# Swapping side chains on a minibinder for a DUF6265 protein

The target is a DUF6265 domain-containing protein from Novosphingobium, possibly just one domain of it: MTKATFLALAGAILAPQAAHAGPAATLADLAWLQGTWEGEGVEGAPAVEAYSPPAGGQMVGHFRQLDKDGSVMFYELITIVEEGDSLAYRLKHFNADLTGWEDKDKIVSFPLTGRTATRFDFSGLAYERTAKDRMTATVVVNEGGKQETLVFRFRRKGR

The starting design is a 65-residue minibinder with two helices joined by a loop: MTLEEEEDELNKEFKKKMKKFQKESNEGSDDDPESQAFMALFARYFVYKYYKELRRLKREAKRRQ

Computed backbone of the complex, before any changes:
């Protein structure tokens, strides 16, 4: 039996629970992320993350991962958008030939869940400015009930 | 087995896993936001684990010299 919906039991009196908006933020608060960032590779497999300046309520960017033979392993296309009084991080994955991983209408969105002046947390993915020309991307993954935290270190690339 | 052969085997296994996750990401659950977030971040996680293992193999090879 499918789970009986408590909608049928709750009738007309269920008020939607208030969704807490994410922390207040604008793209101006995150504008330091714009430009090109080169990842410090472990054993020579570099990654790049780059973002446009804010425009149209969005920053557009990409992540590029190289393989050890220098070929492209995959891309992410990223938008960081103003949503309500806060931000959301959206992405899709692509192969080197731009064939996509997700269906064309599928949208993966991570709301901003925490921030400081220099750190922005998007529900398991965080960006932190650690110096004028340095930043980290932190990924929190739950695998088999175990939480792992991964830190990717980037330096700003000139030009 | 040589370091080069171990590296080639690791690369093949990694690419096979990436193709599997590519297919699963396309067919992923629309109704489970935590599952969606995990799948979207999973590619970077696998790349990280791949290079961590590659570094380990190089250290072991150097110790055997």

The target site spans strands and loops. The strands offer greasy side chains such as M73, F74, F110, V139, V141, L150 and F152, alongside acids such as E49, E76, E143 and E148. The loops contribute V42 to P46, D67, K68, W101 and K106, among others.

Nothing here was measured: all structures and binding effects are computational predictions. At each step, a script makes swaps in the best design so far, called the parent.

## Step 1: M18I and K58R

What comes of M18I in helix 1 and K58R in helix 2? The variant ties with the starting design in silico. Both swaps are conservative, one staying greasy and the other positive. Neither design has a reliable placement on the target, so there are no contacts to compare, and the parent stays.

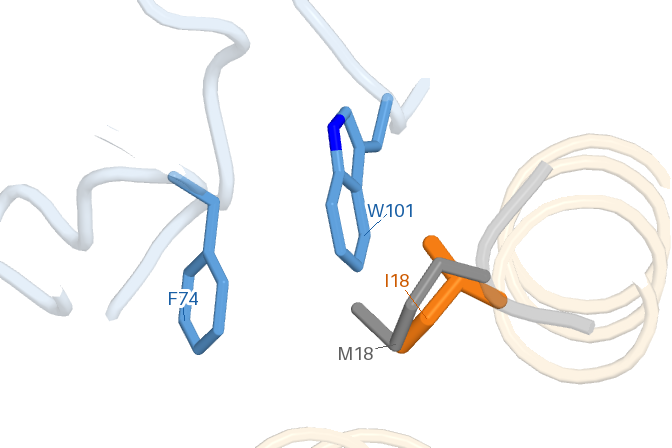
M18I near target F74 and W101, with the old side chain in gray, the new one in orange and target residues in blue. Each close-up shows one of several predicted models, with close polar atoms joined by dashes; the text counts only contacts that most of the models share.

## Step 2: E7I and L41M

How does the binder fare with E7I in helix 1 and L41M in helix 2? Expected affinity is about unchanged. Trading an acid for a hydrophobe and making a greasy side chain more flexible leaves the docking uncertain. Neither swap is kept.

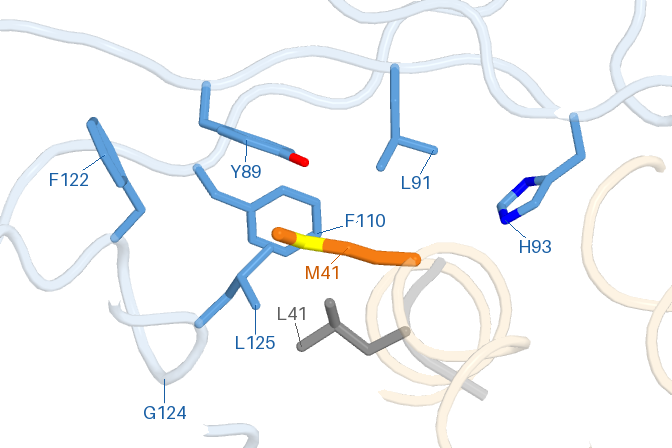
L41M among target Y89, L91, F110 and L125.

## Step 3: D30E

Does D30E, in the binder's loop, matter? In silico it makes no real difference. The acid gains a carbon and keeps its charge, the binder still has no settled position, and D30 remains.

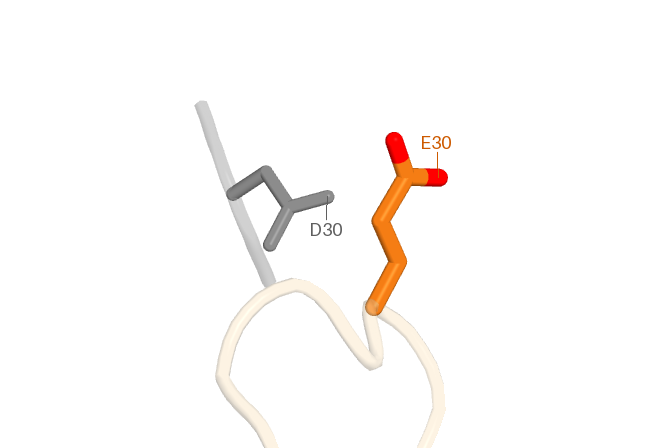
D30E, with the old binder laid onto the new pose and no target residue close enough to draw.

## Step 4: S35E, Y51F, R55K and K58R

What do S35E, Y51F, R55K and K58R do together in helix 2? They perform about like the parent in silico. The set adds an acid, removes a hydroxyl and exchanges basic residues without yielding a trustworthy complex. It is set aside.

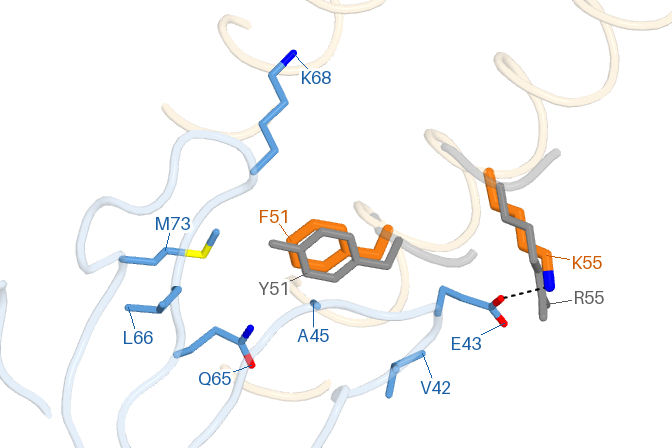
Y51F and R55K near target V42, E43, K68 and M73.

## Step 5: A43W and K58Y

What follows from A43W and K58Y, both in helix 2? The pair is expected to reduce affinity and is dropped. Both introduce large rings, but with the docking unresolved before and after, contacts cannot explain the decline.

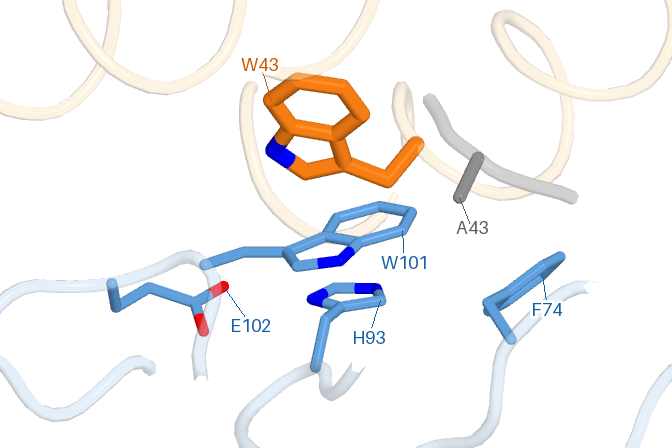
A43W beside target F74, H93 and W101.

## Step 6: Q22M and R55Y

How about Q22M in helix 1 with R55Y in helix 2? Predicted affinity stays level. Both side chains become more hydrophobic, yet no dependable interface appears, and the parent is retained.

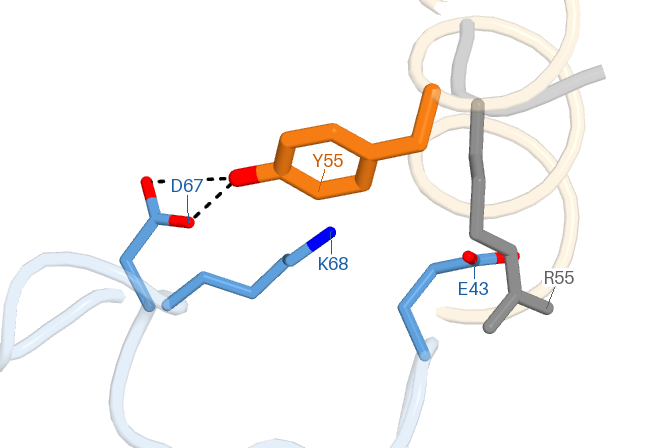
R55Y near target E43, D67 and K68, with the old binder laid onto the new pose.

## Step 7: N26R, F38Y, K49Y and Y50E

What happens when N26R in helix 1 joins F38Y, K49Y and Y50E in helix 2? The variant underperforms in silico and is discarded. Charges move around considerably, but without a credible complex no single swap can be blamed.

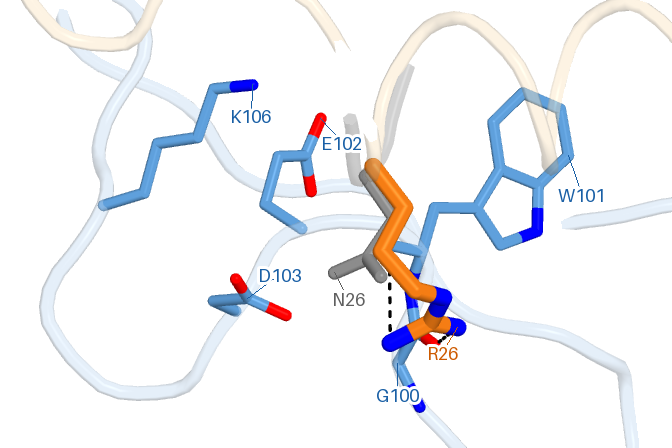
N26R beside target W101, E102, D103 and K106.

## Step 8: Q22N, Q36R, L41R and Y51K

Where do Q22N in helix 1 and Q36R, L41R and Y51K in helix 2 leave the design? It roughly matches the parent in silico. A shorter amide and extra positive charge leave its placement just as unclear, so nothing carries forward.

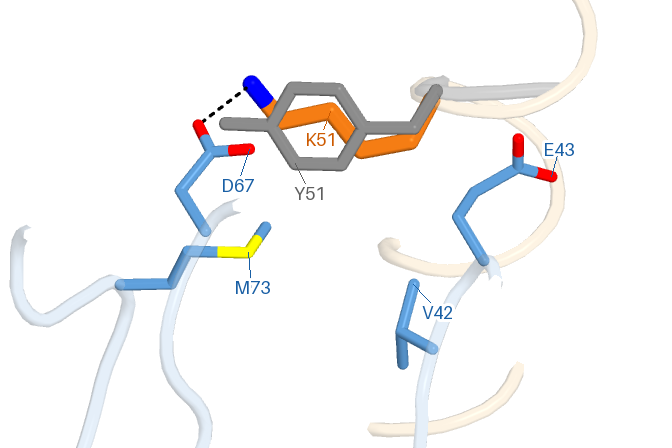
Y51K near target V42, E43, D67 and M73, with the old binder laid onto the new pose.

## Step 9: Q22W and Q36W

What is the effect of Q22W and Q36W, one in each helix? Affinity is expected to fall. Tryptophan offers a broad surface to bury, but no reliable interface emerges to explain the result. Both glutamines stay.

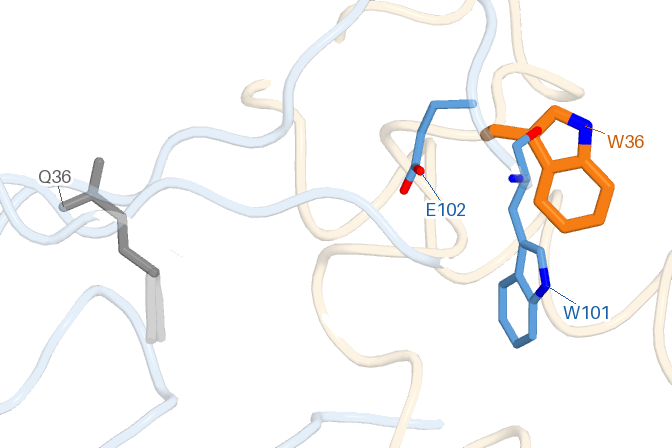
Q36W near target W101 and E102, with the old binder laid onto the new pose.

## Step 10: Y51F

What does Y51F do by itself in helix 2? It outperforms the starting design in silico and gives us a new parent. The binder now has a well-defined position, with F51 resting against target V42, A45, D67, K68 and M73.

Only a hydroxyl has gone, so this partly greasy niche plausibly prefers a ring with no polar tip to bury. Context matters, though: the same swap brought no gain in step 4, where its companions may have masked it.

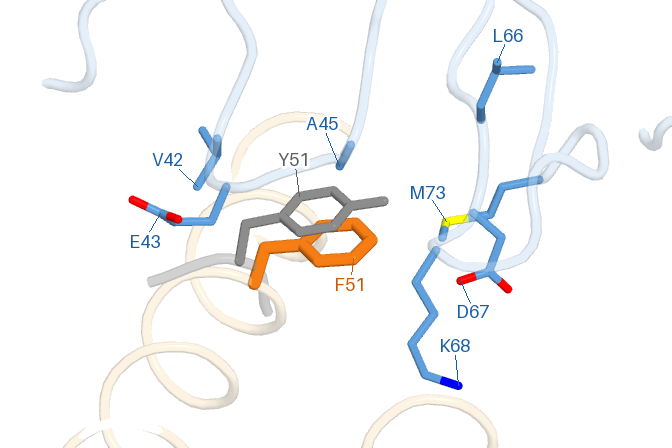
Y51F among target V42, A45, D67, K68 and M73.

## Step 11: Y45E and Y48D

How does helix 2 respond to Y45E and Y48D? This pair is expected to reduce affinity, and the parent stands. Binder Y45 had leaned on target V141, E143 and L150 and hydrogen-bonded to E143 and E148, while Y48 touched V42 and L150. With the acids, the docking becomes uncertain again. Negative charge probably suits a greasy patch edged with glutamates poorly, though the swaps are not tested separately.

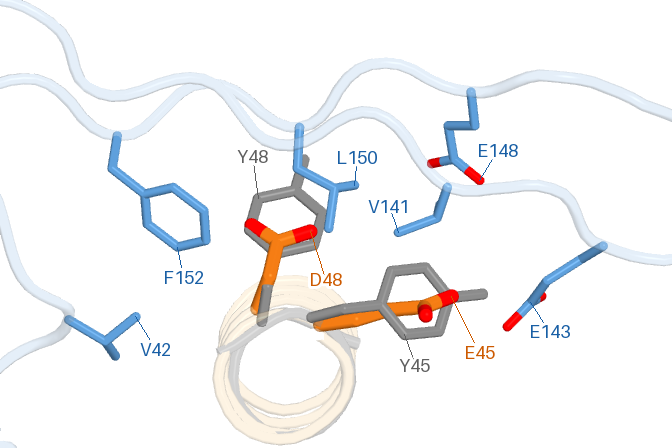
Y45E and Y48D near target V141, E143, E148 and L150.

## Step 12: A37Q and F38N

What do A37Q and F38N bring to the early part of helix 2? They outperform the parent by a wide margin in silico, and both are kept. Binder Q37 preserves the alanine's contact with target F110 and adds hydrogen bonds to S123 and the backbone of S109. Where F38 only grazed target N142, N38 sits against it and hydrogen-bonds to its backbone.

Amides make good partners for exposed strand backbone, which may explain the pair's gain. Elsewhere, binder M18 meets target F74 and F42 meets V141, while Y48 leaves V42.

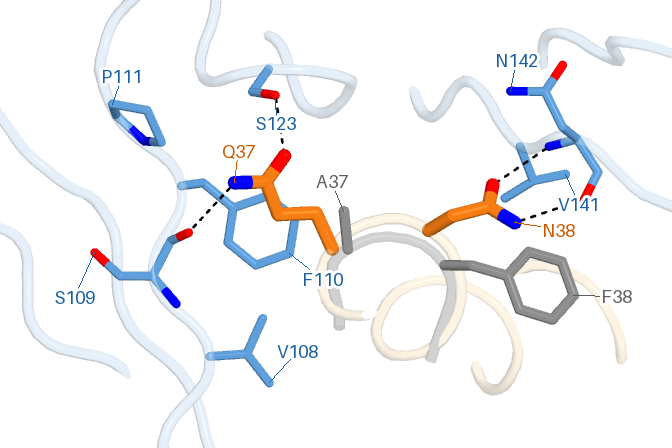
A37Q and F38N beside target S109, F110, S123 and N142.

## Step 13: F14L, Q36L, F42M and Y45V

What results from F14L in helix 1 plus Q36L, F42M and Y45V in helix 2? The set is expected to enhance affinity and becomes the parent. Binder L14 keeps the contact with target M73, and L36 touches K106 as well as V108. M42 holds on to V141 and E143 but releases N142.

V45 gives up the tyrosine's hydrogen bonds to target E143 and E148, lying instead against V139, V141 and L150. Binder Q37 also loses its bond to target S123, and A40 its bond to H93. Snugger nonpolar packing may outweigh those losses, but the credit belongs to the group.

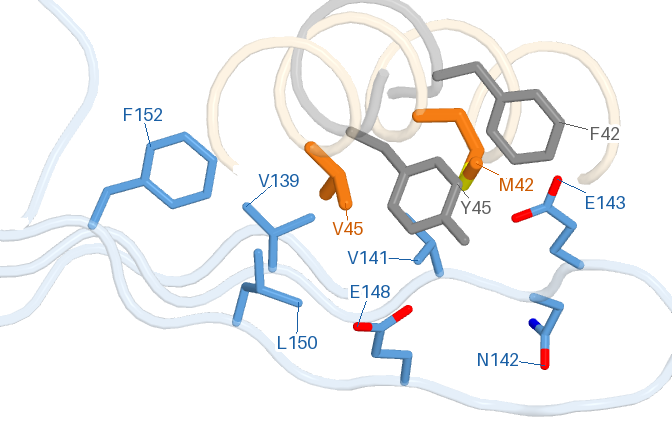
Y45V and F42M against target V139, V141, E143 and L150.

## Step 14: G28I and Y48A

How do G28I in the loop and Y48A in helix 2 compare with the parent? They outperform it in silico and are carried forward. Binder G28 had no consistent partner, whereas I28 hydrogen-bonds through its backbone to target K106, as N26 did before. Isoleucine may help by restricting the loop's shape.

Binder Y48 touched target E43, G44, L150 and F152, and A48 retains only F152. Meanwhile, binder L41 reaches target V141 and A40 regains its bond to H93, perhaps because the helix settles differently. The ring at 48 appears dispensable, which points toward charge as the trouble in step 11.

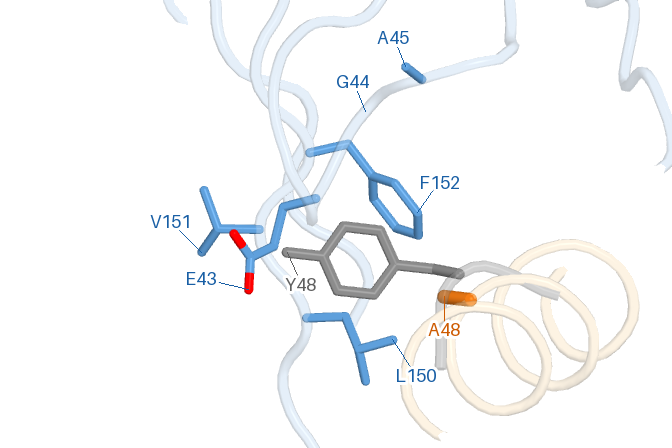
Y48A near target E43, G44, L150 and F152.

## Step 15: N11D, F21L, S25L and K58R

What changes with N11D, F21L and S25L in helix 1 and K58R in helix 2? Together they are expected to enhance affinity, and they form the next parent. Binder N11 had hydrogen-bonded to target D67. D11 instead makes a salt bridge with K68, and binder E7 joins it, although K15 loses its bridge to D67.

L21 takes over the phenylalanine's contact with target W101, and L25 lies against E102, where the serine had only brushed K106. R58 brings positive charge near target K68, while K58 had no lasting contact. That looks unfavorable, so it may simply be a passenger.

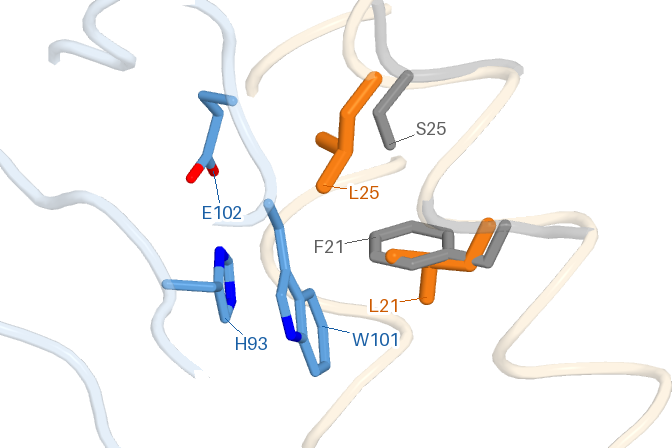
S25L and F21L near target H93, W101 and E102.

## Step 16: L54Y

Does L54Y, late in helix 2, shift anything? Expected affinity hardly moves, and the leucine stays. Either side chain rests on target K68. Binder Y50 gains a hydrogen bond to that lysine while E7 loses its salt bridge, changes that may cancel.

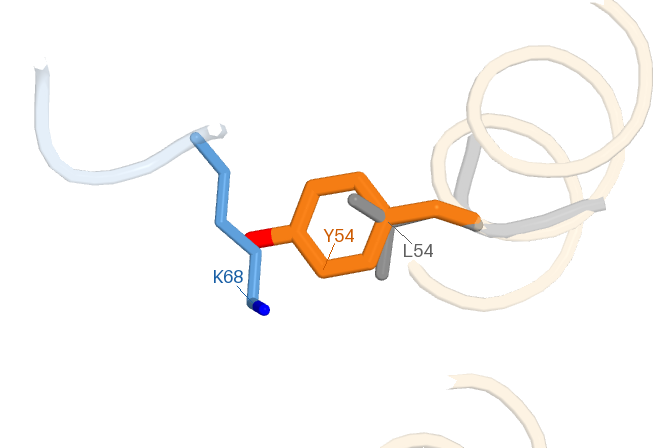
L54Y beside target K68.

## Step 17: L41K

What does L41K do in helix 2? It comes out about even in silico and is not adopted. Binder L41 nestles among target F110, G124, L125, V139 and V141. Lysine keeps F110, V139 and V141 and hydrogen-bonds to the backbone of S123 and V140. Its carbon chain seems to stand in for leucine while its charged tip finds polar partners. Elsewhere, binder L21 parts from target W101 and R44 from Y127.

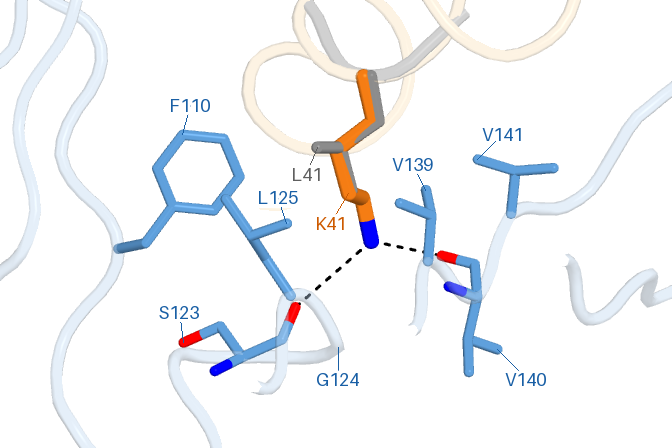
L41K among target F110, S123, V139, V140 and V141.

## Step 18: E7R, L41Y, V45I and F51I

What about E7R in helix 1 with L41Y, V45I and F51I in helix 2? The variant underperforms heavily in silico and is dropped. Reversing the charge at binder position 7 removes the salt bridge to target K68. I51 touches only V42, abandoning the ring's contacts with G44, A45, P46, D67 and K68.

Y41 reaches target Y89 and the backbone of F122 but loses V141, and binder Q37 shifts its backbone bond from S109 to S123. I45 adds V139 to the valine's contacts with V141 and L150. The losses at 7 and 51 are plausible culprits, but neither is isolated.

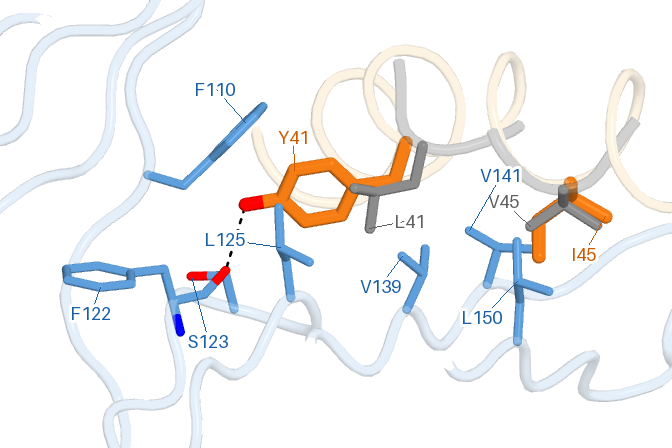
L41Y and V45I near target F110, F122, V139, V141 and L150.

## The resulting binder

The best design comes from step 15 and carries the swaps of steps 10 and 12 through 15. It far outperforms the start in silico and has a confidently predicted interface.

Its sequence is: MTLEEEEDELDKELKKKMKKLQKELNEISDDDPESLQNMALMARVFVAKYFKELRRLRREAKRRQ

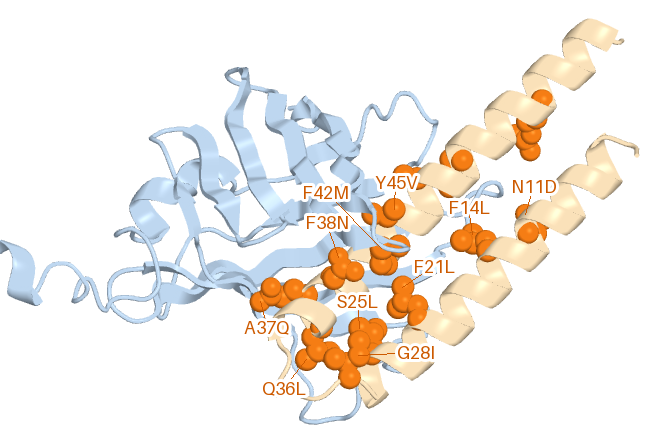
The final complex, with the target in pale blue, the binder in pale orange and side chains that differ from the start as orange spheres.

## What this target wants

The predictions favor an interface carried mainly by helix 2. They favor phenylalanine at binder position 51, against the target loops around A45 and K68, and amides at 37 and 38 for the backbone of S109 and N142. The greasy strands suit nonpolar side chains of modest size: L36, L41, M42, V45 and A48. Lysine also serves at 41.

In helix 1, L14, M18 and L21 cover target M73, F74 and W101. Complementary charges complete the modelled fit: binder E7 and D11 pair with target K68, D30 with K106, R44 with E49 and E76, and K49 with E143 and E148. R44 is never varied, so its role rests on contacts alone.

The predictions argue against acids at 45 and 48 together, and against the combination that puts a positive charge at 7 and removes the ring at 51. They also give no support for adding tryptophans to a binder that has yet to find its place on the target.